# Side-chain choices in a minibinder for a phage gp6-like connector protein

The site on this target mixes two kinds of chemistry. Its helices expose nonpolar side chains, which favor burial, close beside arginines, a lysine and glutamates, which are costly to take out of water. A binder has to cover the first group while accommodating the second.

The target is a phage gp6-like head-tail connector protein from Eubacteriales, possibly a single domain of it: MPSLEEIKDYLMIDFEDEATDRTLERLKRTADVYLKGMIGEDYPADDERAKQVALLVIEDLYDNRGMNDRTSTNRRKMIEDFVLQLKLELRRKKDDSSNNDSEA

The starting design is a helical minibinder of 73 residues: NELEGLSDEELDEAVSDFLMELAVEAVDIGDELGVEFDSNELVKMFKEIVRKDPKKPHKAFAKLLRKRVKSNQ

All structures and binding effects described here are predictions from a model, and none is an experimental measurement.

The binder initially lays its first helix across target T30, V33, Y34, G37, M38, V57 and L61, with salt bridges to target R26. Its second helix meets target V33, K36 and their neighbors. Each candidate is made from, and compared with, the best design so far, called the working design. Edits always refer to binder residues.

## Helix 1 and the adjoining edge of helix 2

The first candidate is S16R+L19M+E21D. Binder S16 rests on target M38, L19 lies against target Y34, G37 and M38, and E21 has no stable partner. The result is a predicted gain, and all three edits enter the working design. R16 stays on target M38, M19 extends its reach to target V33, and D21 forms a salt bridge with target R76, although binder L42 and F46 leave target V33. Flexible methionine packing and the new ion pair may both contribute.

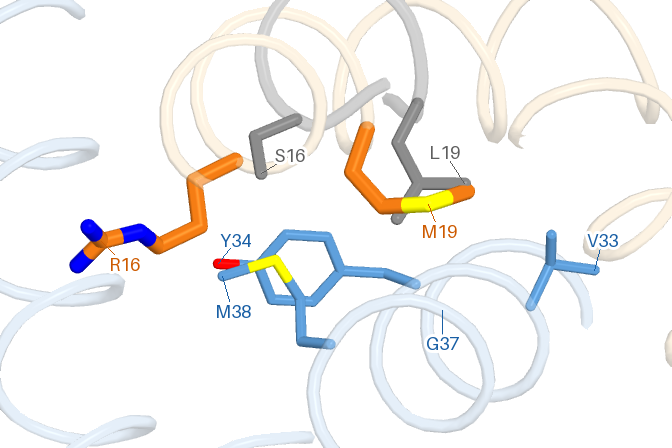
L19M and S16R beside target V33, Y34, G37 and M38, with old side chains in gray, new ones in orange and target residues in blue. Only one of the repeated predictions is pictured each time, with dashes for its possible hydrogen bonds; the text goes by what most predictions agree on, which may be fewer bonds.

D31K+S39A alters an aspartate paired with target R26 and a serine hydrogen-bonded to target K36. The calculation strongly disfavors it and finds no reliable binding arrangement. Placing lysine opposite arginine is a plausible cause, as is removing the serine's hydroxyl.

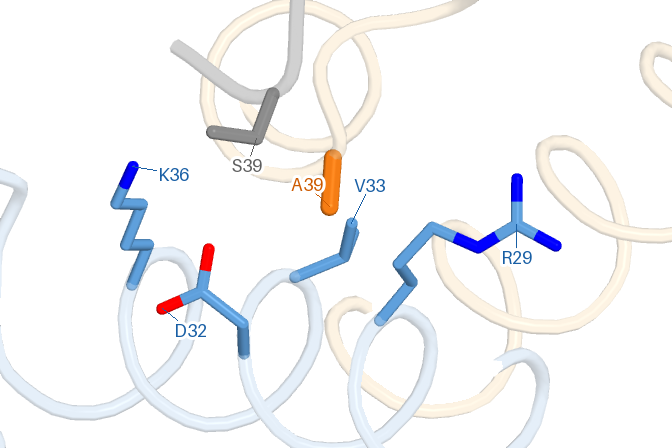
S39A overlaid on the earlier pose, with target R29, D32, V33 and K36.

R16N+M19F+D31N changes both binder residues resting on target M38, along with the partner of target R26. A large loss is predicted. N16 and F19 keep their predecessors' neighbors, but N31 only grazes target R26, and binder S39 loses its hydrogen bond. The missing charge may matter, or the rigid ring may fit less well than methionine.

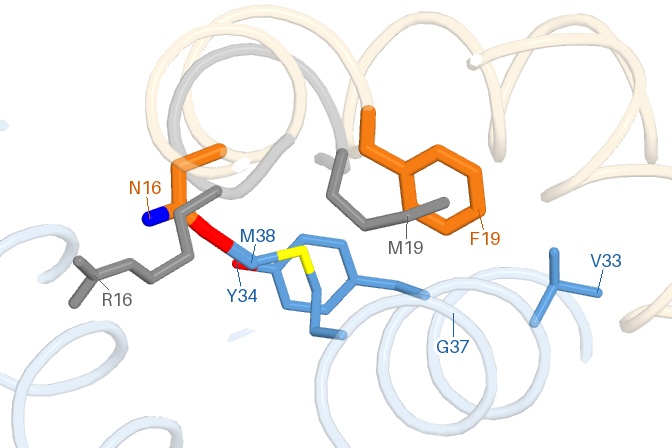
M19F and R16N next to target V33, Y34, G37 and M38.

R16N+M19K again edits the pair at target M38, including the methionine that spans target V33, Y34 and G37. These edits are expected to hurt. K19 turns to form a salt bridge with target E80, N16 moves to target L84, and binder F18 takes over much of the vacated surface. The helix appears to shift, and the new ion pair probably does not repay the disturbed packing.

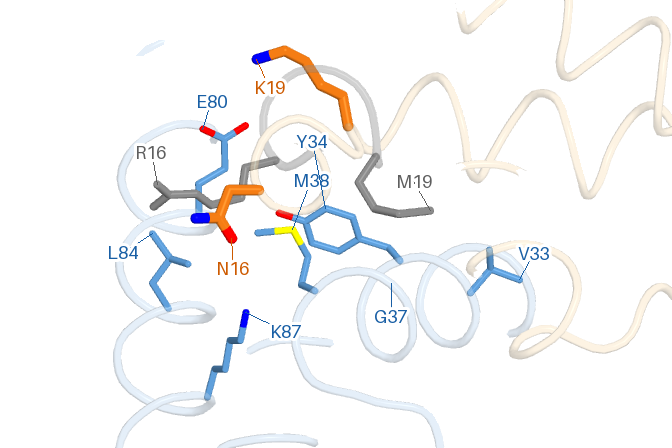
M19K and R16N with target residues including Y34, M38, E80 and L84.

A23F+V43D replaces an alanine against target V33 and Y34 and a valine against target K36 and G37. The predicted loss is large, and the model cannot place the binder with confidence. Phenylalanine may be too bulky where a methyl group already reaches the target, while aspartate puts a charge in a formerly nonpolar contact.

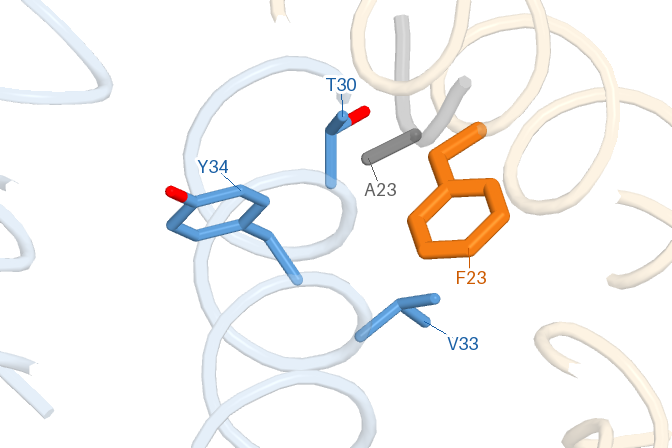
A23F facing target T30, V33 and Y34.

In D17K+S39V, the aspartate has no lasting target contact, while the serine packs against and hydrogen-bonds to target K36. The calculation favors this candidate, which becomes the working design. V39 lies against target V33 and K36, and K17 just reaches target E80. Binder N40 gains a hydrogen bond to target E41, while V43 largely withdraws and D38 approaches the like charge of target E41. Added nonpolar packing and a better charge match near target E80 are both possible explanations.

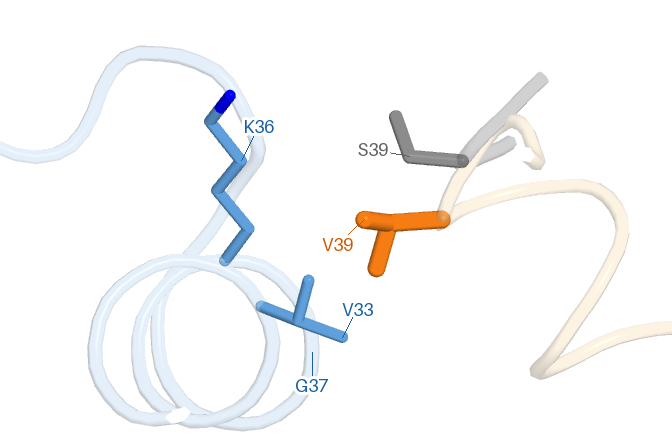
S39V with target V33, K36 and G37, the old binder overlaid on the new pose.

R16M+M19H edits the arginine on target M38 and the methionine on target Y34, G37 and M38. It is expected to hurt considerably. M16 spreads to target E80 and L84, and H19 keeps the same neighbors, so the contacts alone do not explain the loss. A stiff, polar histidine may suit this surface poorly.

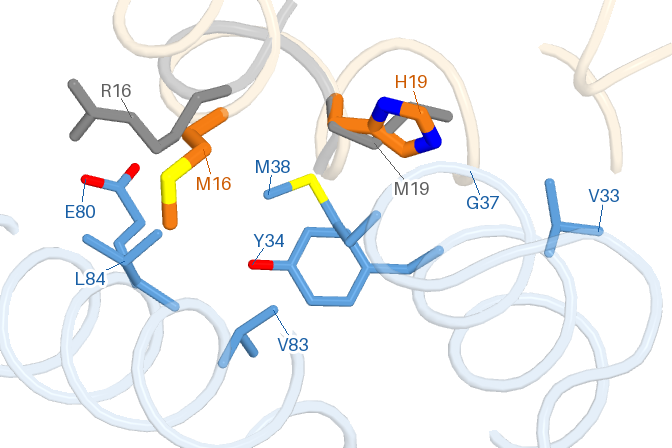
M19H and R16M with target residues including Y34, G37, M38, E80 and L84.

## The central patch and its arginine border

D21N+V27L+D31E involves the aspartate paired with target R76, the valine on target R29 and T30, and the aspartate now bridging target R26 and R29. This candidate is strongly disfavored, with no dependable pose. Longer side chains at 27 and 31 may crowd the target helix, although the removal of a charge at 21 cannot be separated from them here.

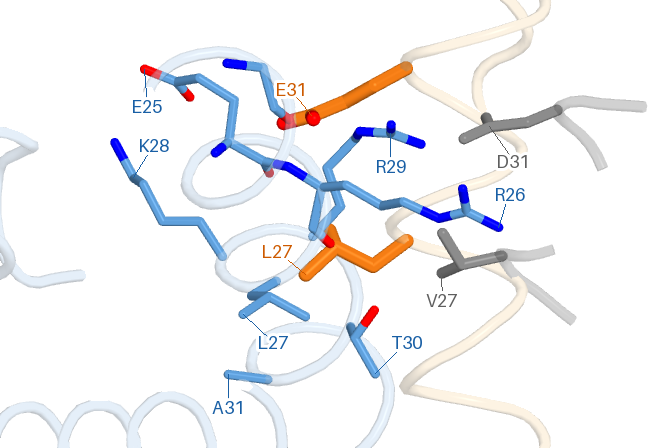
V27L and D31E overlaid on the earlier pose, with target residues including R26, R29 and T30.

R16L+M20K changes the arginine on target M38 and a methionine nestled among target Y34, V57, L61, R76 and I79. A loss is predicted. L16 retains target M38. K20 finds a salt bridge with target D60 but gives up target V57, R76 and I79, and binder D21 loses its ion pair. As with M19K, trading nonpolar packing for a charged contact seems a poor exchange.

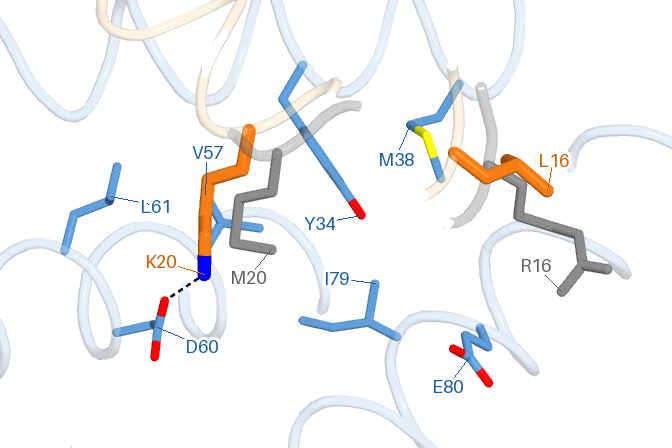
M20K and R16L with target residues including Y34, M38, V57, D60 and L61.

D31Q+V39T edits the aspartate between target R26 and R29 and the valine against target V33 and K36. The calculation disfavors the pair. Q31 leans on target R26 without either salt bridge, and T39 keeps the valine's neighbors. Threonine has much the same shape as valine, so its hydroxyl near target V33 may carry a cost, as may the longer, neutral side chain at 31.

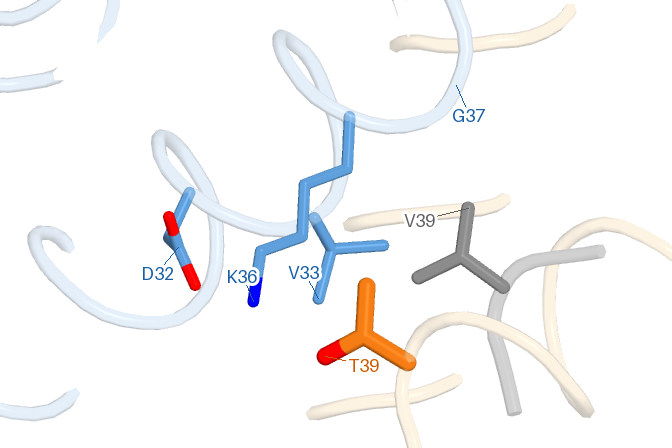
V39T alongside target D32, V33, K36 and G37.

Next, R16K+A23V alters the arginine on target M38 and the alanine enclosed by target T30, V33 and Y34. This gives a predicted loss. V23 touches the same residues, but binder V27 loses target R29, suggesting that even a modest increase in bulk nudges the helices apart. K16 remains on target M38 and comes near target K87, a possible source of repulsion.

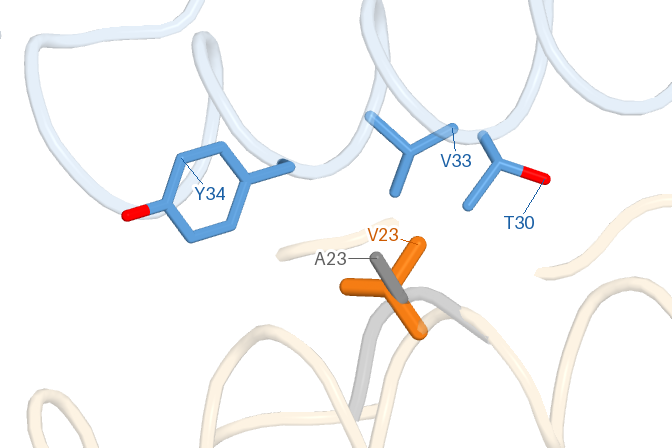
A23V against target T30, V33 and Y34.

D28E+K56H combines an aspartate paired with target R26 and a loop lysine that has no steady partner. Predicted binding is essentially unchanged, and the edits are not kept. Neither new residue holds a target contact, and binder M20 slips off target I79. The salt bridge at 28 therefore appears dispensable, perhaps because water competes well for these charges.

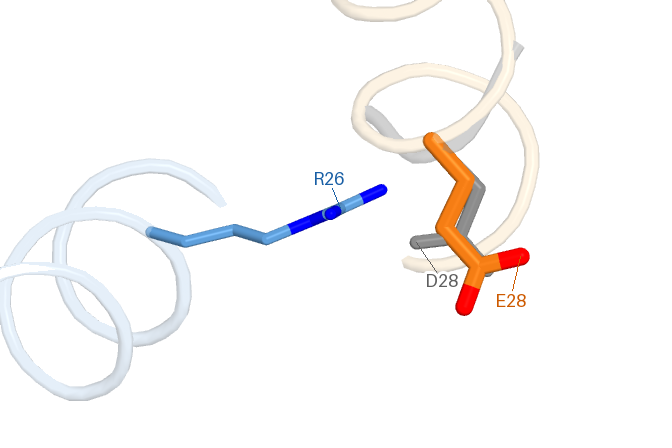
D28E and target R26.

R16K+V27A+V43Y replaces the arginine on target M38, the valine on target R29 and T30, and a valine that just brushes target G37. The calculation gives a large loss and no credible placement. Alanine may leave a gap at 27, or tyrosine may crowd the edge of the site, and the effect of K16 remains unresolved.

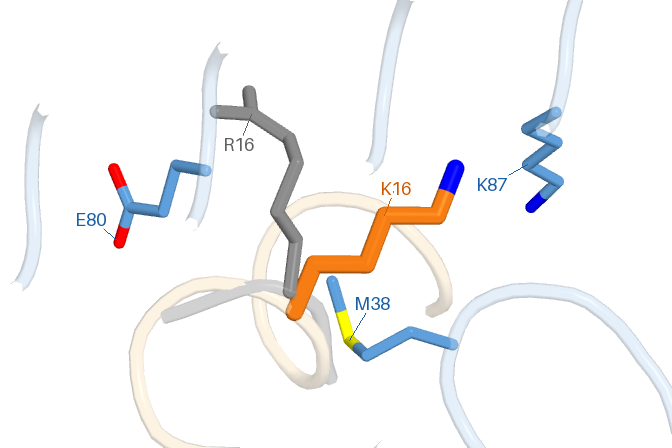
R16K near target M38, E80 and K87.

A23W+V39L enlarges the alanine facing target T30, V33 and Y34 and the valine facing target V33 and K36. These edits are expected to hurt severely, and the binding geometry becomes uncertain. Tryptophan probably cannot fit between the helices. This agrees with the other enlargements at 23, although each comes with a second edit.

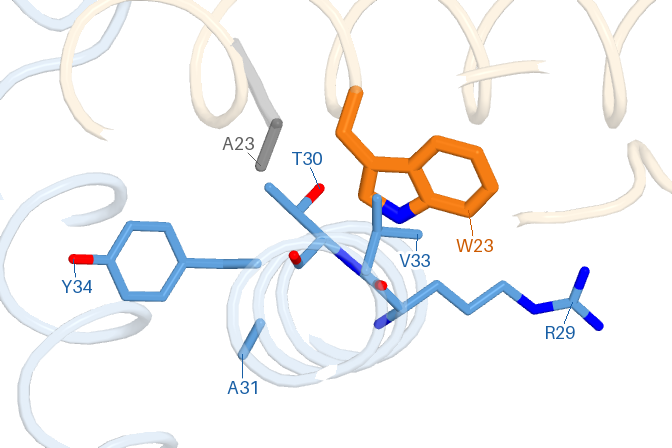
A23W with target R29, T30, A31, V33 and Y34.

## The rim and the outer surface

K17Y+D21N removes a lysine in marginal contact with target E80 and an aspartate paired with target R76. The calculation shows little difference, so the working design stands. Neither Y17 nor N21 engages the target steadily, and binder M20 again loses target I79. These charges seem optional, which points toward V27L or D31E as the source of the earlier loss involving D21N.

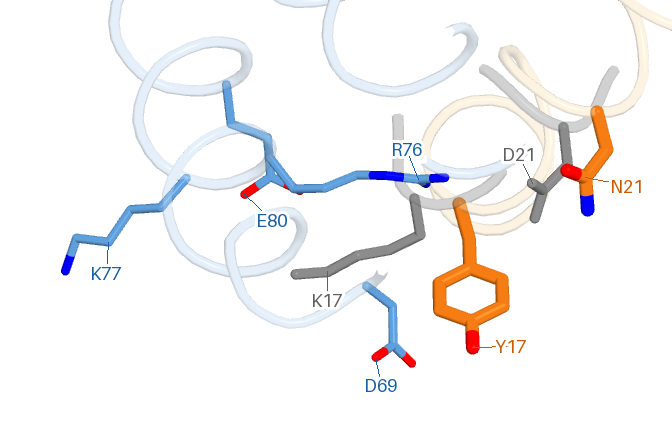
D21N and K17Y with target D69, R76, K77 and E80.

F18N+V43K edits a phenylalanine with no persistent target contact and the valine grazing target G37. It is expected to help, and both edits are carried forward. K43 donates a hydrogen bond to the backbone of target G37, while N18 remains free of the target. A long lysine can plausibly reach a carbonyl that valine cannot satisfy, though removing an unused aromatic ring may also help.

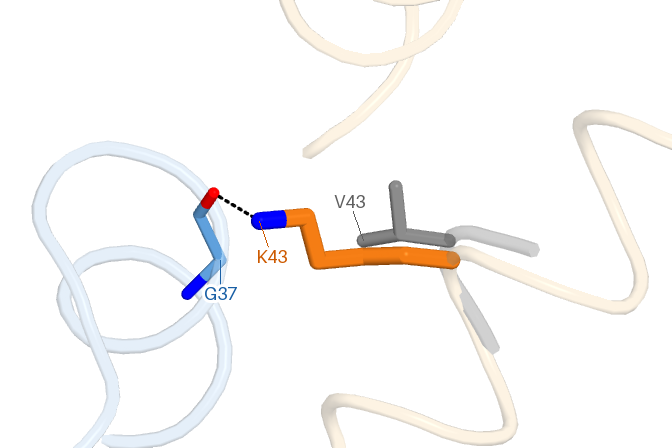
V43K beside target G37.

D31S+D38N changes the aspartate now paired with target R29 and a loop aspartate close to the like-charged target E41. The predicted effect is neutral, and neither edit is adopted. S31 hydrogen-bonds to target R29, N38 scarcely contacts target E41, and binder V27 loses its touch on target R26. A short hydrogen-bonding residue may suffice at 31, or relief of repulsion at 38 may offset a loss there.

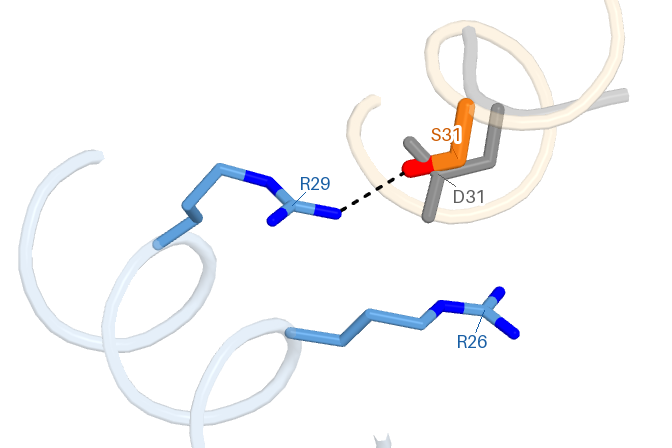
D31S with target R26 and R29.

N1S+K44R+K70R edits the amino terminus and lysines in helices 2 and 3, none in steady contact with the target. The calculation favors it, and it becomes the working design. The new residues also stay clear of the target, so contacts do not account for the gain.

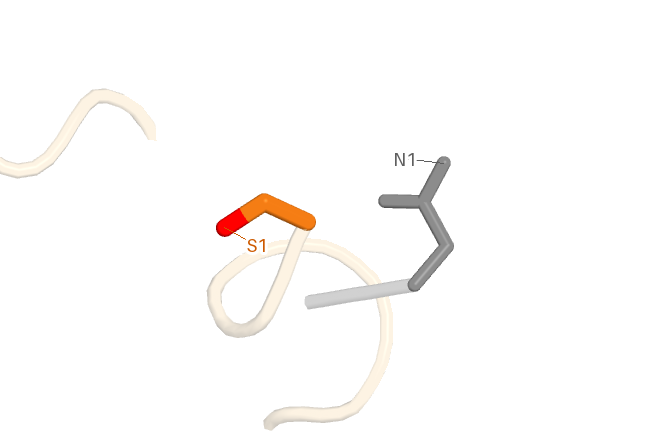
N1S, with no target residue near enough to draw.

E41D+M45L changes two helix 2 residues of the binder that lack stable target partners. The prediction hardly moves, and the edits are left out. D41 and L45 likewise make no lasting contact, as expected for conservative replacements away from the interface.

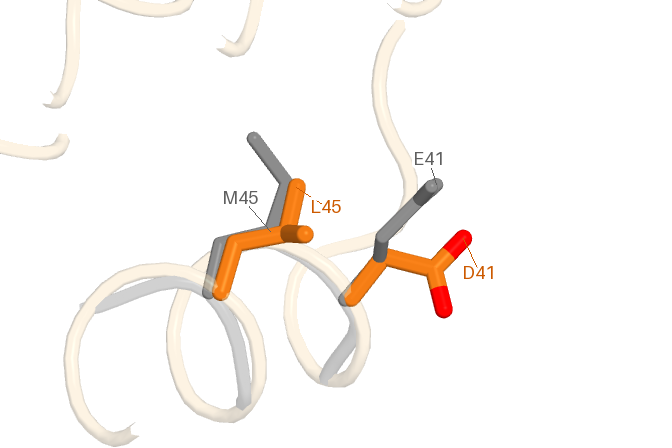
E41D and M45L, with no target residue within drawing range.

## The assembled interface

The best design overall carries N1S+S16R+D17K+F18N+L19M+E21D+S39V+V43K+K44R+K70R. It shows a large predicted gain over the start, and its interface is modelled with confidence.

Its sequence is: SELEGLSDEELDEAVRKNMMDLAVEAVDIGDELGVEFDVNELKRMFKEIVRKDPKKPHKAFAKLLRKRVRSNQ

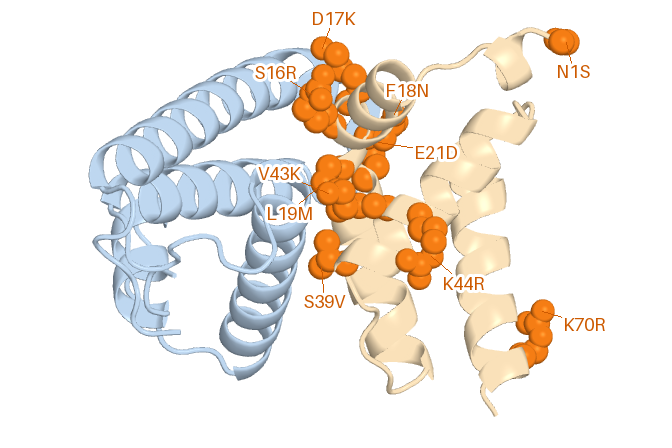
The final complex, with the target in pale blue, the binder in pale orange and side chains that differ from the start as orange spheres.

Because every candidate combines edits, preferences at single positions remain inferences. The predictions favor a closely fitted nonpolar face on binder helix 1: flexible M19 over target Y34, G37 and M38, M20 reaching toward target V57, L61 and I79, and small A23 against target V33 and Y34. Binder V24, which is never varied, covers target T30 and L61, and V27 meets target R26, R29 and T30. On helix 2, the preferred residues are a compact, nonpolar V39 against target V33 and K36 and a hydrogen-bond donor, K43, for the backbone of target G37.

At the rim, the calculation supports keeping binder R16 on target M38 and a short side chain at 31, aspartate or possibly serine, facing target R29. The final model pairs binder K17, D21 and D28 with target E80, R76 and R26, respectively, but these charges appear replaceable. The predictions argue against added bulk at binder position 23, resizing V27, polar or charged residues at 19 and 20, and a positive charge facing the target arginines from 31.